Mutating a nanobody against a Lactobacillus helveticus SIS domain protein

The site on this SIS domain-containing protein from Lactobacillus helveticus posed a problem of mixed chemistry. Its helices displayed valine and leucine side chains among polar groups and carboxylates, so a binder had to cover nonpolar surface while accommodating neighbours that normally keep their water. All structures and outcomes described here were computed, and none was measured.

Target sequence: MLAAKRVYLFGVGHSGESAKDYEKTWLRIGLVAHAETDPHLQVQIATLLGEGDVVIGLSLSGHTRDTYDSLELAKDNGAKIITISNDLNSPISQLGDARLQTAVGEFINIGSVSGQVSQLYLCDVLA

Starting nanobody, numbered sequentially along the chain: EVQLVESGGGVVQPGGSLRLSCVASRILDDTSVMAWYRQTPGNQRDWLATILSGSIKNYADSVKGRFTVSRDNAKNTVYLQMNSLRPEDTALYYCRDYYPSYWGQGTLVTVSS

The two are predicted to dock like this:
Amino acid sequence: MLAAKRVYLFGVGHSGESAKDYEKTWLRIGLVAHAETDPHLQVQIATLLGEGDVVIGLSLSGHTRDTYDSLELAKDNGAKIITISNDLNSPISQLGDARLQTAVGEFINIGSVSGQVSQLYLCDVLA
Amino acid sequence: EVQLVESGGGVVQPGGSLRLSCVASRILDDTSVMAWYRQTPGNQRDWLATILSGSIKNYADSVKGRFTVSRDNAKNTVYLQMNSLRPEDTALYYCRDYYPSYWGQGTLVTVSS
């Protein structure tokens, strides 16, 4: 089990590809997060996470069932949840301790979302 | 198609014990994440316990120390041992498989004097 604060990005399909893009982009600005796109591995990881850990869930619609289940499990185990979706009232967004909204087009929001996550990561997640 | 079947529910007095069983129609192994939930009328299902392996188990604070989750992969079965039962433990108890995502039908536990 990892002793340091761990940050994971969960997403499947198209949102999984975005999770991998964020992982690479955020590394360049000094944020280390691991993208996991396999739902079976996501739930195993979520079972091992706990207080001090962060999971960032990506679901454009906010209704992706596998992503919901993985985030719910992580939250039940004490991890902090940050959600990124197009619908702040969606089931996935309602799991978020912090809820970020993306517009319909992902490219429009990449800079803004990365900035918001950096701010949350430094201020809220570390606290 | 039946994939998870709970059993072992019933009526018990406060302070009593029950063991619930959940038989899965798929092969379970140590990569299978399984859980128990319960639900009272008019409320959402409450998470109780999760098991990944014999040593990786998590419990809700409300049941920690009284309930024990376990599994027997040879029998494709997950158990919930419930001790020191209280009236507030009265609920419909569900078994859950996280991936693939399935729920059982539930087994009723009633704790009353």

In the starting model, the nanobody's CDR1 lay against target H40, V43 and Q44, while CDR2 covered target T47, L48, L73 and N77. CDR3 reached from target P39 to the acidic D69 and E72, and framework residue W47 of the binder rested on target D76. This design served as the initial reference.

The first mutant was L52V+Y99F. Binder L52 in CDR2 had touched target T47, and Y99 in CDR3 had rested against target P39 and H40. Predicted binding was greatly reduced. The mutant could not be placed reliably on the target, so no new contacts could be read. Both mutations were conservative, one shortening a side chain and the other removing a hydroxyl, and their effects could not be separated.

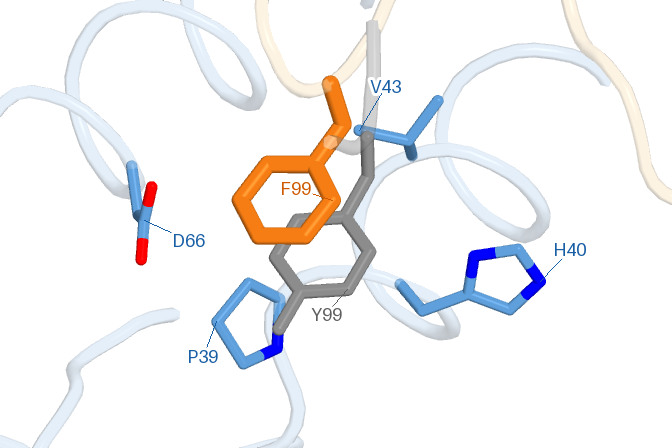
Y99F beside target P39, H40, V43 and D66, with the old side chain in gray, the new one in orange and target residues in blue. The close-ups each come from a single predicted structure, whose polar contacts are dashed; the discussion ignores those that don't recur across predictions.

T50Q+Y99T changed a CDR2 threonine that touched target L73, along with the tyrosine over target P39 and H40. The pair was predicted to impair binding. Q50 kept the L73 contact and added a hydrogen bond to target N77, but T99 reached only H40. Hydrogen bonds from the binder's T31 backbone to target H40 and from binder S101 to target D69 disappeared. These losses may have outweighed the new bond.

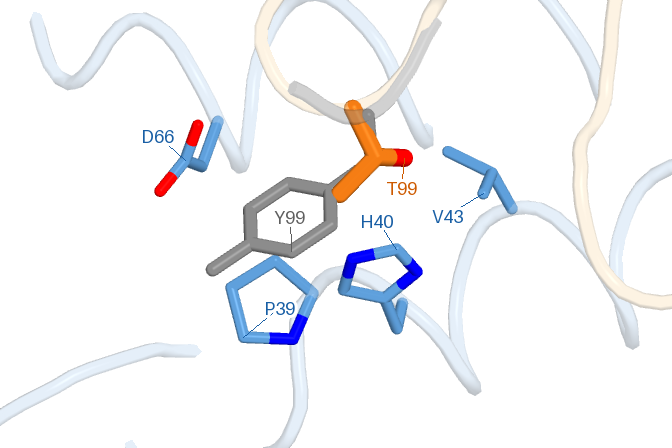
Y99T with target P39, H40, V43 and D66.

In T31N+I56S, both CDR1 and CDR2 were altered. T31 had touched target Q44 and bonded through its backbone to target H40, while I56 had leaned on target L48. The result was a predicted loss. N31 stayed against Q44 without the backbone bond, S56 only grazed target T47 and L48, and binder S101 lost its bond to target D69. A small polar serine probably covered the leucine poorly, though either mutation could have contributed.

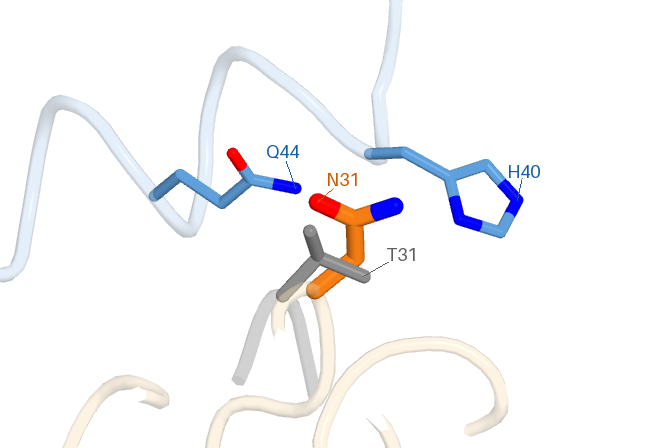
T31N beside target H40 and Q44.

V33Y+N58Y introduced two aromatic rings. V33 in CDR1 had fitted against target V43 and Q44, and N58 in CDR2 had touched target N77 while hydrogen bonding to the backbone of target T47. A large predicted loss followed, with no dependable binding geometry. The tyrosines may have been too bulky for these positions, but there were no contacts to confirm it.

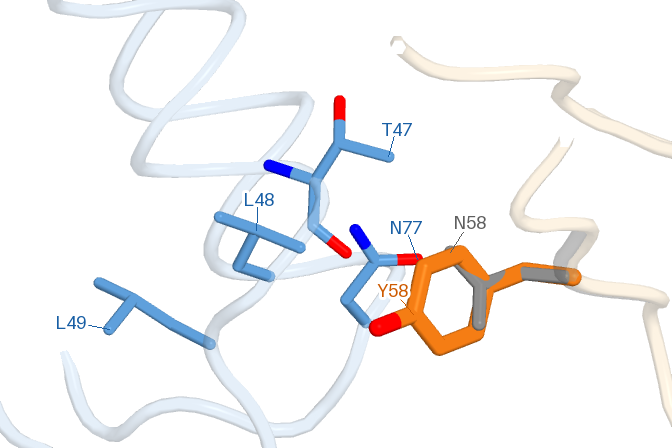
N58Y, with the mutant laid onto the reference pose, near target T47, L48, L49 and N77.

Y99L exchanged the CDR3 ring over target P39 and H40 for a branched aliphatic chain. Predicted binding was reduced. Leucine kept both partners and also touched target V43 and D66, while the bond from the binder's T31 backbone to H40 was lost. Touching more residues was evidently not enough, perhaps because leucine offered the D66 carboxylate neither a charge nor a hydrogen bond.

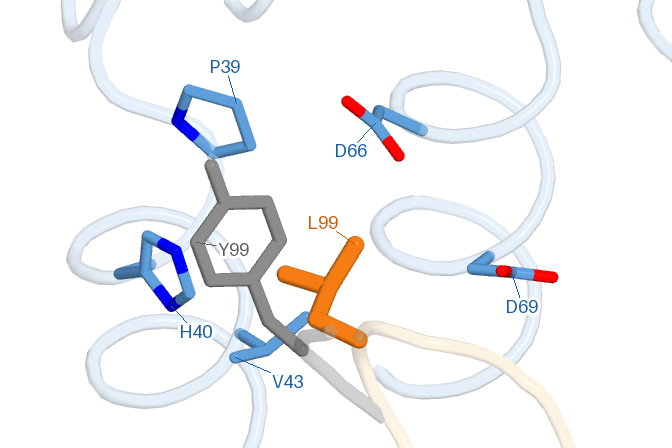
Y99L among target P39, H40, V43, D66 and D69.

V33P+Y99F replaced the valine against target V43 and Q44 and the tyrosine against target P39 and H40. This combination was predicted to impair binding. The nanobody adopted a different pose, with P33 on target Y68 and F99 among target H63, T64, R65, Y68 and P91. Proline restricts the backbone and lacks an amide hydrogen, so it might have disturbed CDR1, although the missing tyrosine hydroxyl could also have mattered.

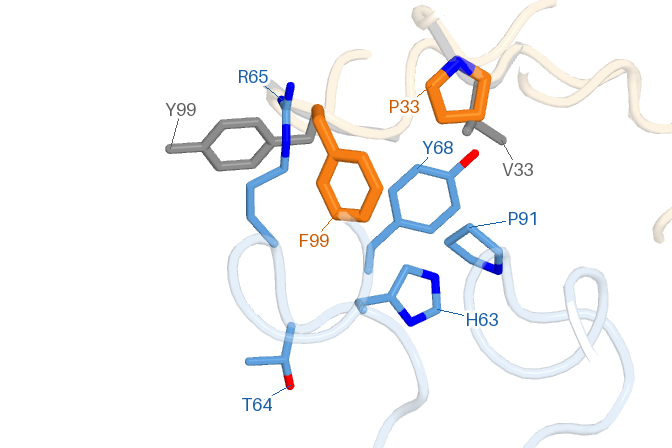
V33P+Y99F, with the old binder laid onto the new pose, near target H63, T64, R65, Y68 and P91.

T31K put a long, positively charged side chain where threonine had touched target Q44 and made a backbone bond to target H40. Predicted binding was essentially unchanged, and the reference was kept. K31 only brushed Q44, and both the H40 bond and the bond from binder S101 to target D69 were absent. Neither bond therefore seemed essential, which cautioned against blaming earlier losses on them alone.

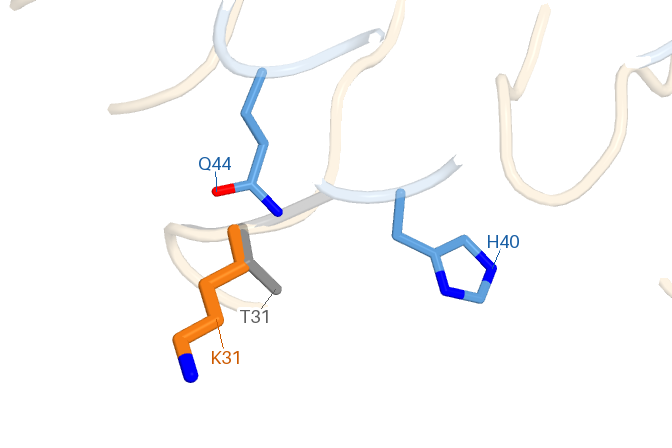
T31K near target H40 and Q44.

R96I substituted a hydrocarbon side chain for the CDR3 arginine that formed salt bridges with target D69 and E72. It gave a predicted loss. I96 found no consistent partner, and the nanobody sat differently on the target. Since this was a single mutation, it suggested that pairing with those carboxylates helped hold the original orientation.

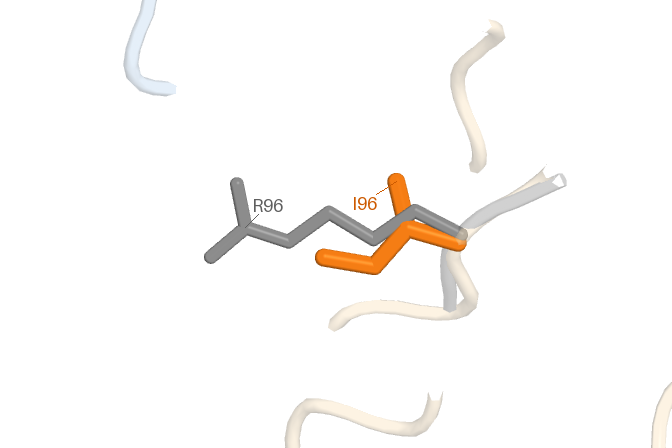
R96I, with the old binder laid onto the new pose and no target residue close enough to draw.

T31H+I56L changed the threonine beside target H40 and Q44 and the isoleucine on target L48. For this mutant, predicted binding was reduced. H31 lay against Q44 and directed its backbone hydrogen bond there instead of to H40, while L56 still touched L48. With so much preserved, the contacts did not explain the loss.

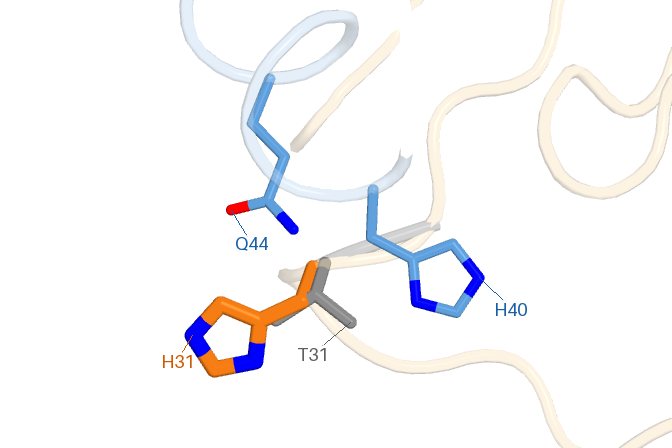
T31H with target H40 and Q44.

R96H placed an imidazole at the position that had bridged to target D69 and E72. The mutation was predicted to impair binding. As with isoleucine, the pose changed and the new residue made no stable target contact. Histidine is shorter than arginine and mostly uncharged at neutral pH, so polarity alone apparently could not replace arginine's reach and charge.

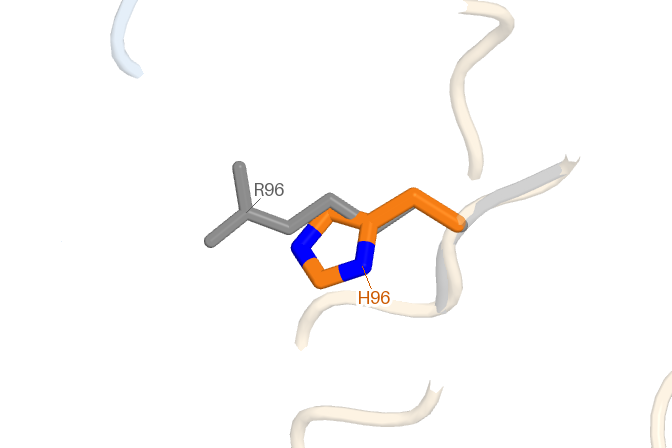
R96H, with the old binder laid onto the new pose and no target residue within drawing distance.

V33M+R96N lengthened the side chain against target V43 and Q44 and put a neutral amide in place of the arginine paired with target D69 and E72. Predicted binding was sharply reduced, and no trustworthy pose emerged. Removing the charge was a plausible cause, given the other mutations at binder position 96. Methionine may have added crowding, but it was not tested alone.

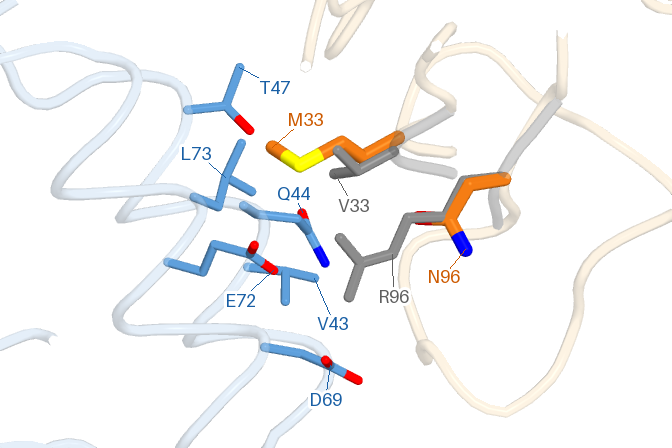
V33M+R96N, laid onto the reference pose, with target V43, Q44, T47, D69, E72 and L73.

N58H+Y99H brought histidine into CDR2 and CDR3. N58 had bonded to the backbone of target T47 and touched target N77, and Y99 had covered target P39 and H40. The outcome was a predicted loss. Both histidines reproduced those contacts, although the binder's T31 backbone lost its bond to H40. That bond had been dispensable in T31K, so the cause remained unclear.

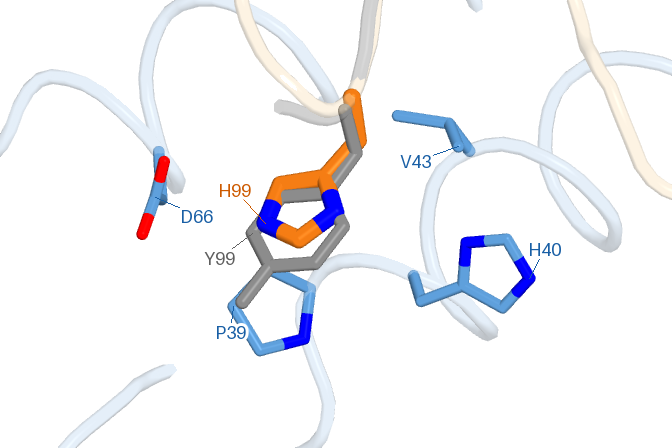
Y99H beside target P39, H40, V43 and D66.

L52T+Y98H altered the CDR2 leucine on target T47 and the CDR3 tyrosine spanning target V43 and L73. Together they were predicted to impair binding severely. The model gave no reliable placement for the nanobody. Both replacements were smaller and more polar, and may have covered the site's nonpolar centre less well, but neither could be singled out.

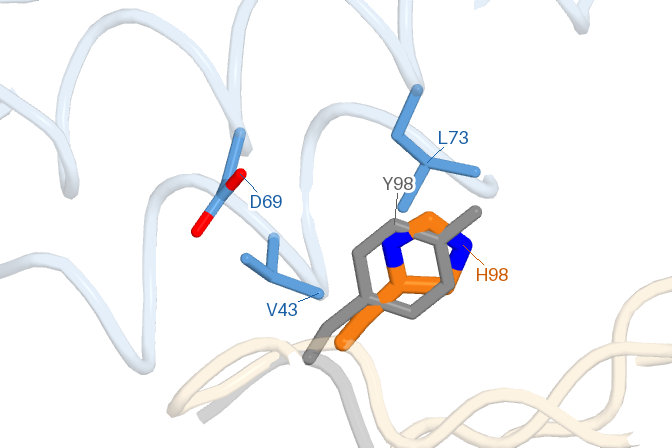
Y98H with target V43, D69 and L73.

T31Y+I56W put large aromatics in place of the threonine beside target H40 and Q44 and the isoleucine on target L48. Predicted binding was reduced. Y31 rested against Q44 and bonded to it through the binder backbone, while W56 stayed on L48. Isoleucine may have fitted that leucine better than tryptophan did, but the contacts showed no clear defect.

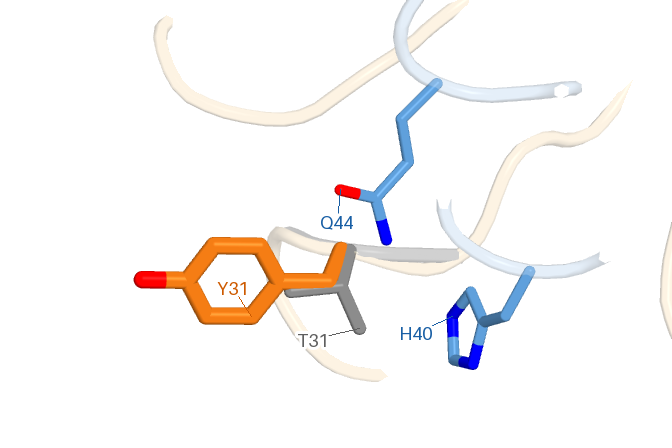
T31Y beside target H40 and Q44.

T50V swapped a hydroxyl for a methyl group on the CDR2 residue touching target L73. Predicted binding was improved, and this mutant became the reference. V50 contacted target T47 as well as L73, while binder N58 lost its hydrogen bond to the T47 backbone. Valine has nearly the shape of threonine, so the likely benefit was a better match to the leucine and to the methyl group of T47, with no hydroxyl to strip of water.

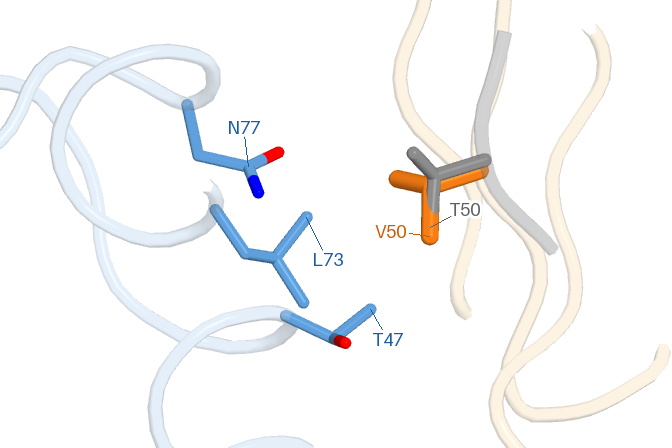
T50V with target T47, L73 and N77.

T31Y+Y99R was made on the T50V reference, in which T31 bonded through its backbone to target H40 and Y99 covered target P39 and H40. The pair gave a predicted gain and was carried forward. Y31 again touched target Q44 and made a backbone bond to it. R99 lay along target P39, H40, V43 and D66, formed salt bridges with D66 and D69, and hydrogen bonded to target S70 and to the backbones of P39 and D66. Arginine seemed well suited here, with a nonpolar stem for the proline and valine and a charged tip for the carboxylates. It was the likelier source of the gain, although neither mutation was tested alone.

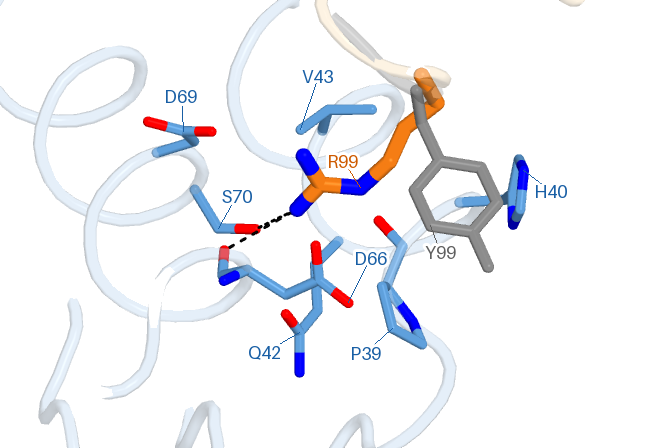
Y99R among target P39, H40, Q42, V43, D66, D69 and S70.

The best design overall was T31Y+T50V+Y99R. Its predicted binding was improved over the start, and its interface was modelled with moderate confidence.

Final nanobody: EVQLVESGGGVVQPGGSLRLSCVASRILDDYSVMAWYRQTPGNQRDWLAVILSGSIKNYADSVKGRFTVSRDNAKNTVYLQMNSLRPEDTALYYCRDYRPSYWGQGTLVTVSS

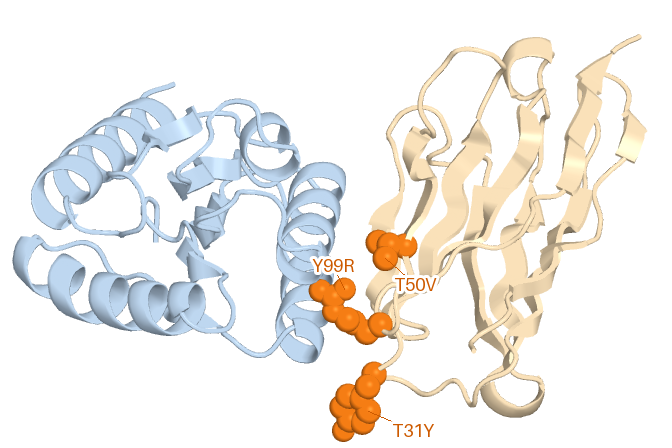
The final complex, with the target in pale blue, the binder in pale orange and the side chains of T31Y, T50V and Y99R as orange spheres.

For this target, the predictions favored positive charge facing the acidic patch and nonpolar cover beside it. In CDR3, binder R96 paired with target D69 and E72, and binder R99 with target D66 and D69. Every mutant lacking R96 changed or lost the pose, and every mutant with phenylalanine, threonine, leucine or histidine at position 99 gave a predicted loss. Over target V43, T47, L48 and L73, the preferred binder residues were compact valines at 33 and 50, leucine at 52, isoleucine at 56 and tyrosine at 98, although only position 50 was mutated alone. Asparagine at binder position 58 supplied a polar partner for target N77, while position 31 appeared more tolerant. The predictions argued against removing the charge at 96 and, less certainly because the mutations came in pairs, against bulk or proline at 33 and smaller or more polar side chains at 52, 56 and 98.